# Mutating a minibinder against a peptidase C14 caspase domain protein

The binder covered a surface of helices, strands and loops on a peptidase C14 caspase domain-containing protein. Arginines and lysines made much of this face positively charged, with small hydrophobic patches of valine between them.

Target sequence: MTCKALLVGVNKYKLPGSDLQGCVNDATNVRDVLLKYFGFTVKNIRVLVDTRATKKAIIDRLMWLVKGVKSGDRILFHFSGHGSQIRDRDGDELKDHLDEILCPHDMDWDGTYIVDDELKTIFSAIPAGVHLDVLLDSCHSGTGTREMMNLSEHPGPDISRAIRQRFLAPPMDILCRQLDEDDLSVNRIMKSANPANHALFSGCKDNQTSADAYIKGTYNGAFIYYFCKHIRDAQGAITRADLLKRLRASLKHEGYDQIPQLECPAAWKKKKVLE

Starting binder, 94 residues: MDQEEAYELALEKIKAVKDKKELLEFFLDTLYDNVIFVENYNPDEVTEEVFGEDDDEDNIEEKAIKLLKLASPKSLLEAIKNLEEYAEELEEEQ

A model of the two together, with the target as the first chain:
Amino acid sequence: MTCKALLVGVNKYKLPGSDLQGCVNDATNVRDVLLKYFGFTVKNIRVLVDTRATKKAIIDRLMWLVKGVKSGDRILFHFSGHGSQIRDRDGDELKDHLDEILCPHDMDWDGTYIVDDELKTIFSAIPAGVHLDVLLDSCHSGTGTREMMNLSEHPGPDISRAIRQRFLAPPMDILCRQLDEDDLSVNRIMKSANPANHALFSGCKDNQTSADAYIKGTYNGAFIYYFCKHIRDAQGAITRADLLKRLRASLKHEGYDQIPQLECPAAWKKKKVLE
Amino acid sequence: MDQEEAYELALEKIKAVKDKKELLEFFLDTLYDNVIFVENYNPDEVTEEVFGEDDDEDNIEEKAIKLLKLASPKSLLEAIKNLEEYAEELEEEQ
């Protein structure tokens, strides 16, 4: 039995004004719980943070993640960073749907982002019986979120009050691709009506945002902070369903307006993470 | 083993795998992780100094050598051990 993980945390972005603060700490936090409670070794965890977290580097390490895995193996992909949506192109023509995207460090709106089709292709190589958990602390819609301009209007540091959304707002030329179409469907990252081969934990509902937050002296994603806290409190002996319940309770108690989601085969809900 | 001995051993390993991209990238990742998570260097400063503003995945050997100077002897020996184990794993898959 082999345990492998790829952890991606992106605070620094090539696109100006897009930086986050909690994502590197998220990767650190997940790495610690994997080593302490899930039998991972250092050689089987690879981490990409900030300028190292390019699209090419992430894709290459995802290929490493799935290489040679066998039934009974346990693999994990974690991404903390910006998400967004785009009506993508296929050659000269616009697609008939929106794609949710993960935004790497070198994100641009001309194709330097990660869509579900790319992840689906990579993960299609895993055999039956592999336990894949995906942890996404990003959001793909900005509706109901704070405006970024509020931070520039209050230049003093706001360490306990500076909650930023992990959503990268598309520029107007990208948004204009949607003007002539009603009711475009959204191709969601790693989501399926009947998931058969993975568990997906996401930090919020589709119409919510995931917080880049200041918590107890450090910056973290609120979702990842409490995800890791509850694993530590249980010393890894916690089911996916019970973890989700405790996660949601903590976020509600602390005043976060986000509801983490779990999508997995029904049989996996009563199993531990990565089982 | 002292710092200079560990450095020279790690440098020998970099040179031994410089033409094996998979092993060299793995060693780079392991060295970076040791510098950040074991030696507790500031990730922003190390990443920018070693990889620049945009990592193009060129000059992997040079980047790995830069990281050697930031790692303790214990961290270097652990990274070497992990590289050797991974190399064995790759040979078994052939």

The structures were all modeled, so every effect on binding is a prediction and none a measurement. Each mutant was built on, and compared with, the best design so far, called the template.

## 1. Positions 32 and 33

With glutamine in place of Tyr32 and asparagine in place of Asp33, both in binder helix 2, the mutant scored above the starting design and became the template. The tyrosine had rested against target Val49 and Arg52, the aspartate against Val47. Gln32 hydrogen-bonded to target Arg52 and the Val47 backbone, while Asn33 added a bond to the Ile45 backbone. Amides suit exposed strand backbone, though either mutation could have supplied the gain.

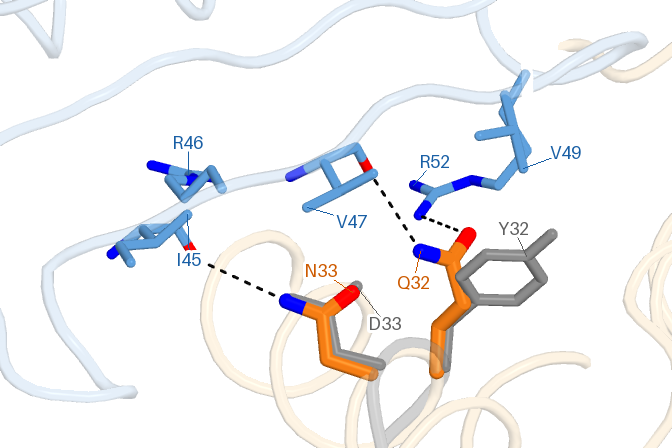
Gln32 and Asn33 near target Ile45, Val47, Val49 and Arg52, with old side chains gray, new ones orange and target residues blue. Here and below, any dashes link polar atoms that lie close in one sampled model; the text counts only contacts that most of the models share.

## 2. Positions 22, 33 and 55

Tryptophan in place of Glu22, tyrosine in place of Asn33 and leucine in place of Asp55 gave a mutant predicted to bind far worse. It could not be placed reliably on the target. The mutations removed the binder's salt bridges from Glu22 to target Arg46 and from Asp55 to Arg52, along with Asn33's backbone bond; any of these losses may have mattered.

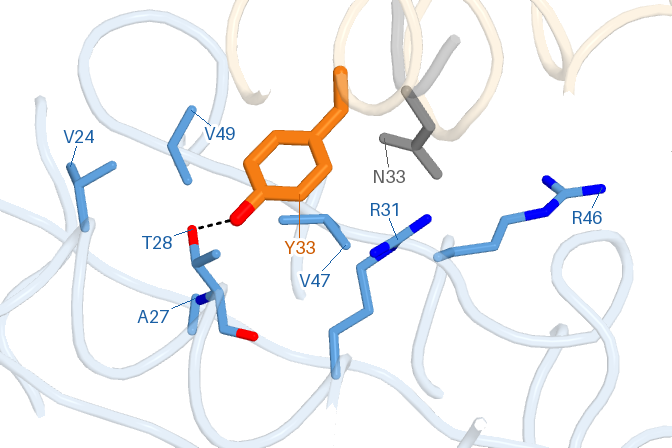
Tyrosine in place of Asn33, with target Thr28, Arg31, Arg46 and Val47.

## 3. Positions 37, 51 and 85

This mutant carried glutamine in place of Phe37, histidine in place of Phe51 and threonine in place of Glu85, and scored far below the template. The binder shifted. Gln37 kept target Arg31 but lost Thr28, His51 moved from target Arg52 to Thr51, and Thr85 let go of Lys43. The phenyl rings had probably helped seat the binder against the arginines.

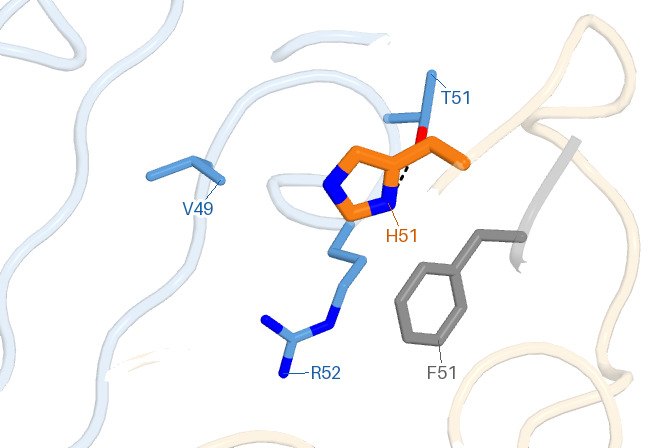
Histidine in place of Phe51, with target Val49, Thr51 and Arg52.

## 4. Positions 26 and 55

Tyrosine in place of Phe26, with leucine in place of Asp55, was expected to make a weaker binder. Tyr26 kept the contact with target Arg46 and hydrogen-bonded to the Lys43 backbone. In the binder's loop, however, Leu55 only grazed target Thr51 and Arg52, and the lost salt bridge to that arginine was a plausible cost.

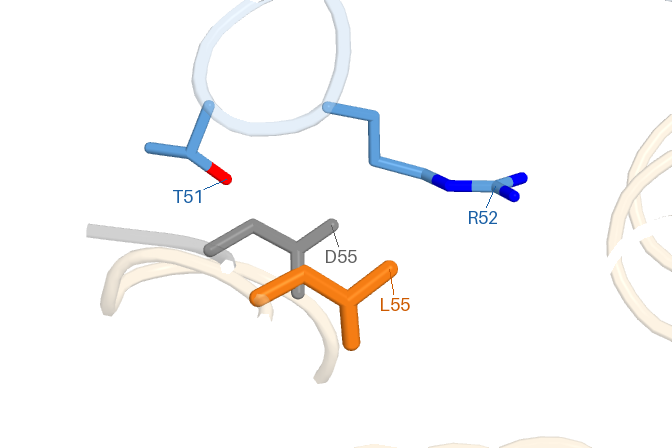
Leucine in place of Asp55, with target Thr51 and Arg52.

## 5. Positions 43, 82 and 93

A mutant with alanine in place of Pro43, tryptophan in place of Asn82 and aspartate in place of Glu93 was predicted to bind worse. Ala43 hardly reached target Val24, which the proline had covered, and Asp93 lost a faint contact with Lys67. Trp82 spread from target Lys43 onto Val42, apparently without compensating.

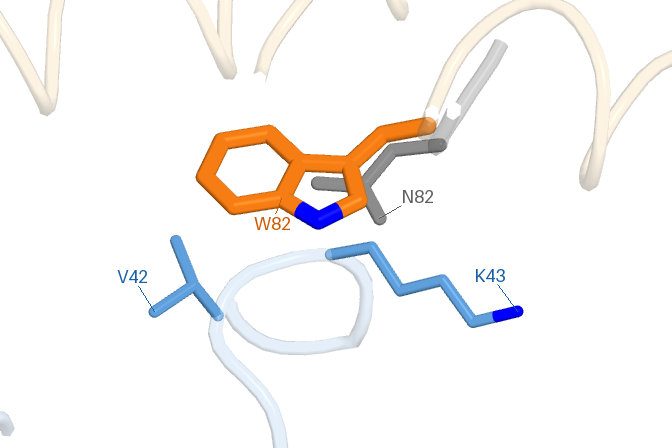
Tryptophan in place of Asn82, with target Val42 and Lys43.

## 6. Positions 34, 38 and 44

Tyrosine in place of Asn34, glutamate in place of Val38 and threonine in place of Asp44 produced a mutant that scored above the template and replaced it. From previously idle positions, Tyr34 lay against target Val42 and Glu38 brushed Arg31. In binder helix 3, Asp44 had paired with target Lys12 but sat close to Asp50. Thr44 hydrogen-bonded to that aspartate instead, and relieving the repulsion may have contributed.

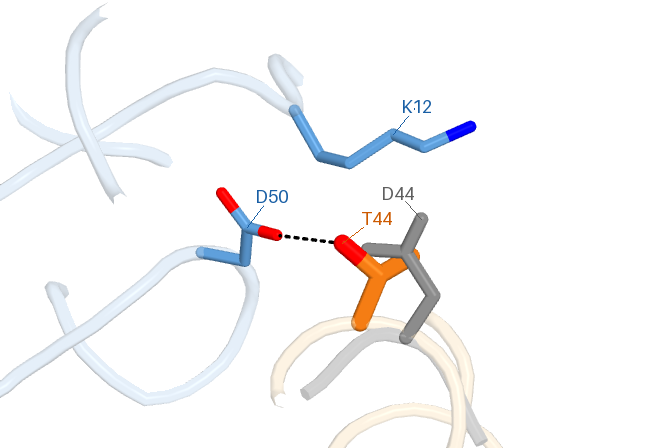
Threonine in place of Asp44, with target Lys12 and Asp50.

## 7. Positions 32 and 89

With tryptophan in place of Gln32 and tyrosine in place of Glu89, the mutant scored about level with the template, which was kept. Trp32 traded hydrogen bonds for packing against target Val47 and Val49. Tyr89 gave up the salt bridge to target Lys43, but binder Glu85 formed one, perhaps covering the loss.

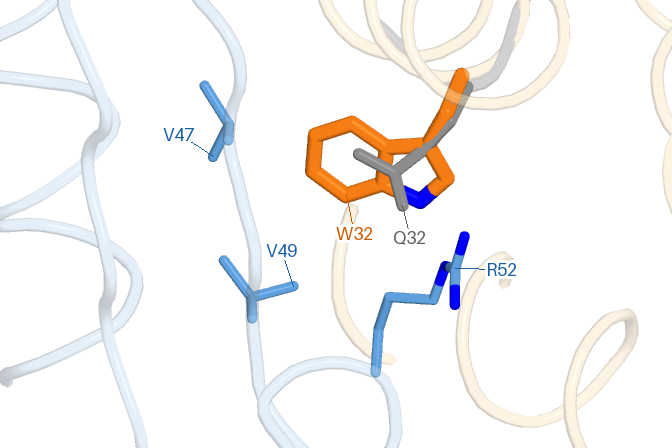
Tryptophan in place of Gln32, with target Val47, Val49 and Arg52.

## 8. Positions 26 and 48

Tyrosine in place of Phe26 and leucine in place of Glu48 left predicted binding essentially unchanged, and neither was carried forward. Tyr26 again bonded to the backbone of target Lys43 and touched Arg46, while Leu48 lost a salt bridge to Lys12. The effects may have cancelled, or both been small. This made Leu55 the likelier liability in mutant 4, although the templates differed.

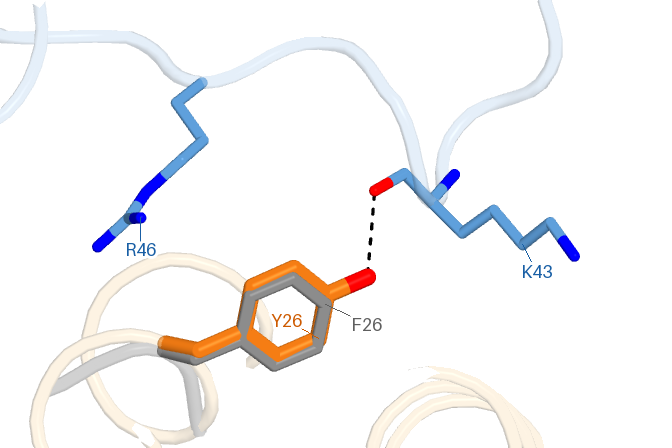
Tyrosine in place of Phe26, with target Lys43 and Arg46.

## 9. Positions 30 and 32

Asparagine in place of Thr30, together with tyrosine in place of Gln32, was expected to make a stronger binder, and this mutant became the template. Thr30 had lacked a stable partner, whereas Asn30 hydrogen-bonded to the backbone of target Val42. The restored Tyr32 leaned on target Arg52, giving up the glutamine's hydrogen bonds, and binder Asn33 gained a bond to target Arg31. Glutamine was evidently dispensable here, hinting that Asn33 had mattered in mutant 1.

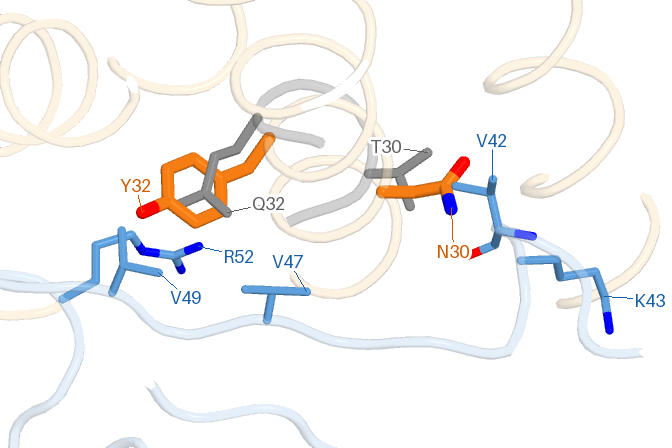
Asn30 and Tyr32 in place of threonine and glutamine, with target Val42, Val47 and Arg52.

## 10. Positions 22, 51 and 93

The mutant with glutamine in place of Glu22, aspartate in place of Phe51 and leucine in place of Glu93 scored below the template. Gln22 remained at the fringe of target Lys67, and Leu93 settled against Lys67 and Gly68. Asp51 still touched target Arg52 but formed no salt bridge. It probably covered the arginine less well than a ring, though the binder also lost negative charges near the lysine.

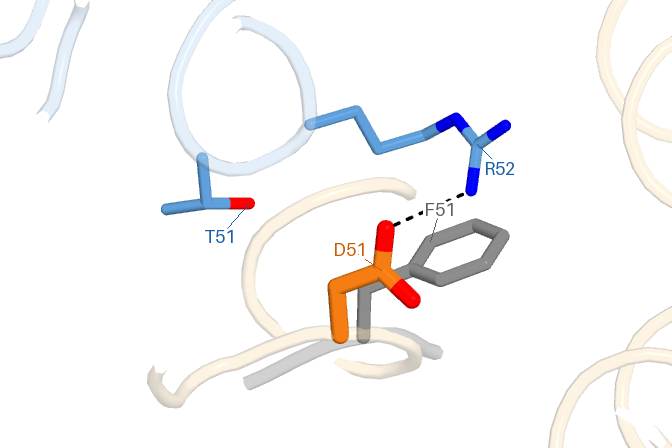
Aspartate in place of Phe51, with target Thr51 and Arg52.

## 11. Positions 32, 33 and 38

Phenylalanine in place of Tyr32, glutamine in place of Asn33 and aspartate in place of Glu38 were predicted to bind about as well as the template, which stayed. Phe32 kept target Arg52 and added Val49. The longer Gln33 retained the asparagine's bonds and also reached the target's Val42 backbone and Val47. The shorter Asp38 lost the salt bridge that Glu38 now made with target Arg31.

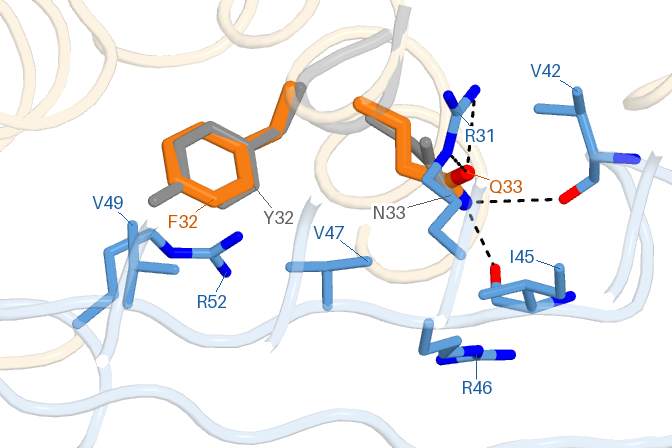
Phe32 and Gln33 in place of tyrosine and asparagine, with target Arg31, Val42, Ile45, Val49 and Arg52.

## 12. Positions 29 and 37

With leucine in place of Asp29 and methionine in place of Phe37, the mutant was expected to be a far weaker binder. Its position on the target was uncertain. Asp29 had paired with target Arg46, Arg52 and Arg61, which leucine cannot do, and Phe37 had covered Thr28, Arg31 and Val47. Either loss could have unseated helix 2.

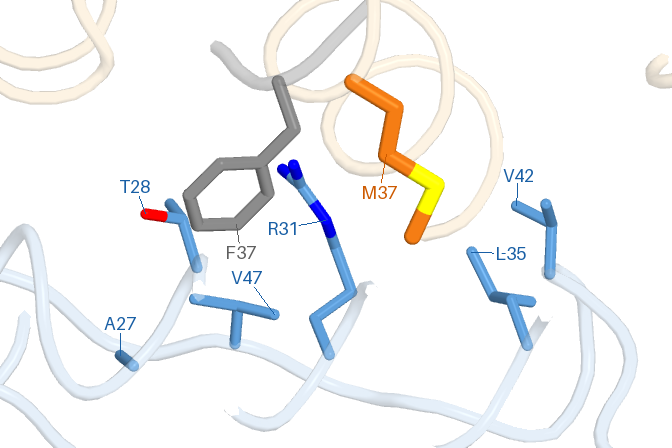
Methionine in place of Phe37, with target Thr28, Arg31 and Val47.

## 13. Positions 25, 43 and 52

Aspartate in place of Glu25, tryptophan in place of Pro43 and asparagine in place of Gly52 gave a mutant predicted to bind worse. Asp25 kept the salt bridge to target Arg61 but came near the like-charged Asp60, and Asn52 lost the glycine's backbone bond to Thr51. Trp43 extended from target Val24 to Thr28, Val47 and Val49. Its bulk may have crowded helix 2, since binder Asn30 and Phe37 both lost contacts.

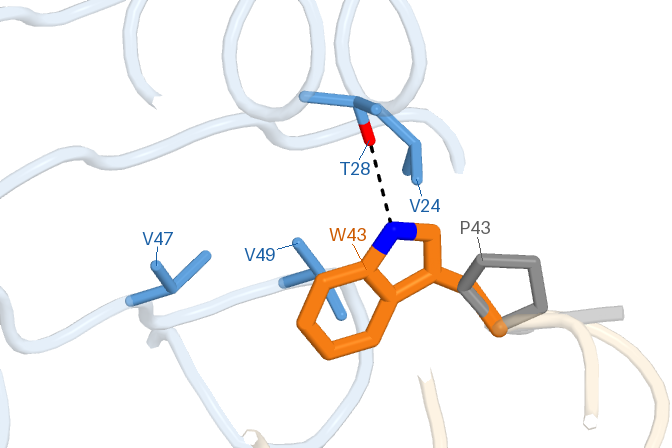
Tryptophan in place of Pro43, with target Val24, Thr28, Val47 and Val49.

## 14. Positions 57 and 86

Aspartate in place of Glu57 and lysine in place of Tyr86 scored much like the template and were not retained. Asp57 held the salt bridge to target Lys56 and stayed near Asp60, but lost Arg61 and Ala57. Position 86 was marginal with either side chain. The loop's link to Arg61 seemed expendable.

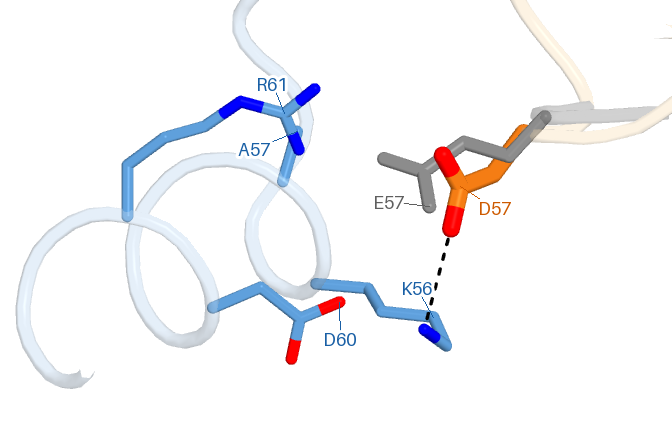
Aspartate in place of Glu57, with target Lys56, Ala57, Asp60 and Arg61.

## 15. Positions 33 and 38

With glutamine in place of Asn33 and aspartate in place of Glu38, the mutant was expected to bind comparably, so the template stood. Gln33 again broadened its hold on target Val42, Ile45 and Val47, while Asp38 fell short of Arg31. Mutant 11 differed only by Phe32, suggesting that the hydroxyl of binder Tyr32 contributed little.

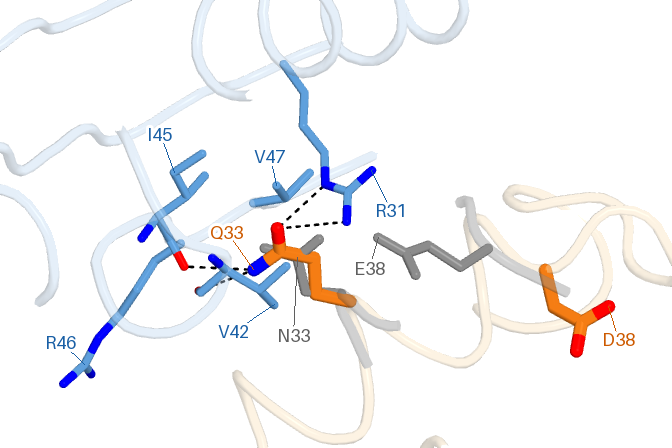
Gln33 and Asp38 in place of asparagine and glutamate, with target Arg31, Val42, Ile45 and Val47.

## 16. Positions 29 and 32

Arginine in place of Asp29 and isoleucine in place of Tyr32 scored far below the template. No dependable binding arrangement emerged. The charge reversal would face target Arg46, Arg52 and Arg61 with another cation, the likeliest explanation, although removing the ring from Arg52 may also have hurt.

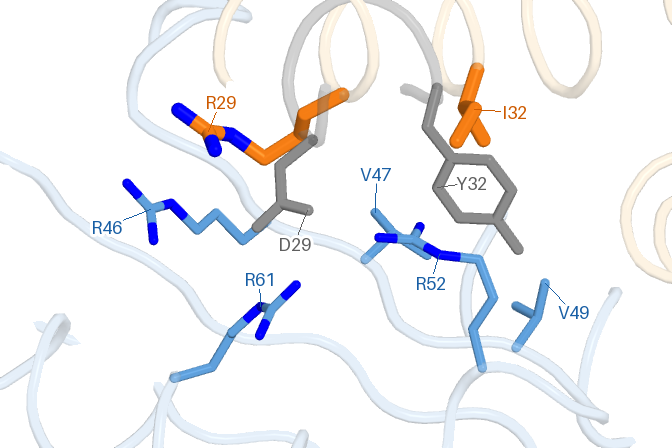
Arg29 and Ile32 in place of aspartate and tyrosine, with target Arg46, Arg52 and Arg61.

## What the target wanted

Mutant 9 was the best design, predicted to bind far better than the start, with a confidently modeled interface. Its new residues were Asn30, Asn33, Tyr34, Glu38 and Thr44.

Final binder: MDQEEAYELALEKIKAVKDKKELLEFFLDNLYNYVIFEENYNPTEVTEEVFGEDDDEDNIEEKAIKLLKLASPKSLLEAIKNLEEYAEELEEEQ

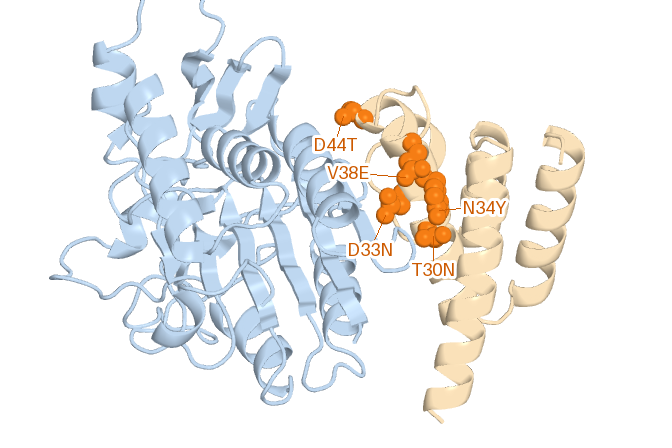
The final complex, with the target pale blue, the binder pale orange and side chains that differ from the start as orange spheres.

Because mutations came in groups, individual roles remained inferences. The predictions favored an interface carried by binder helix 2, with Asp29 among target Arg46, Arg52 and Arg61, Phe37 over Thr28, Arg31 and Val47, and amides at 30 and 33 bonding to the backbone of target Val42 and Ile45. Binder position 32 accepted aromatic rings or glutamine. Around this core, they favored binder Tyr34 on target Val42, Pro43 on Val24, a neutral hydroxyl at 44 beside Asp50, and Phe51 and Asp55 against Arg52.

The changes to avoid, on these predictions, were hydrophobic or positive side chains at binder position 29, loss of the rings at 37 and 51, leucine at 55, and a much smaller or larger residue at 43. Extra contacts gave no predicted gain when they came at the expense of existing ones.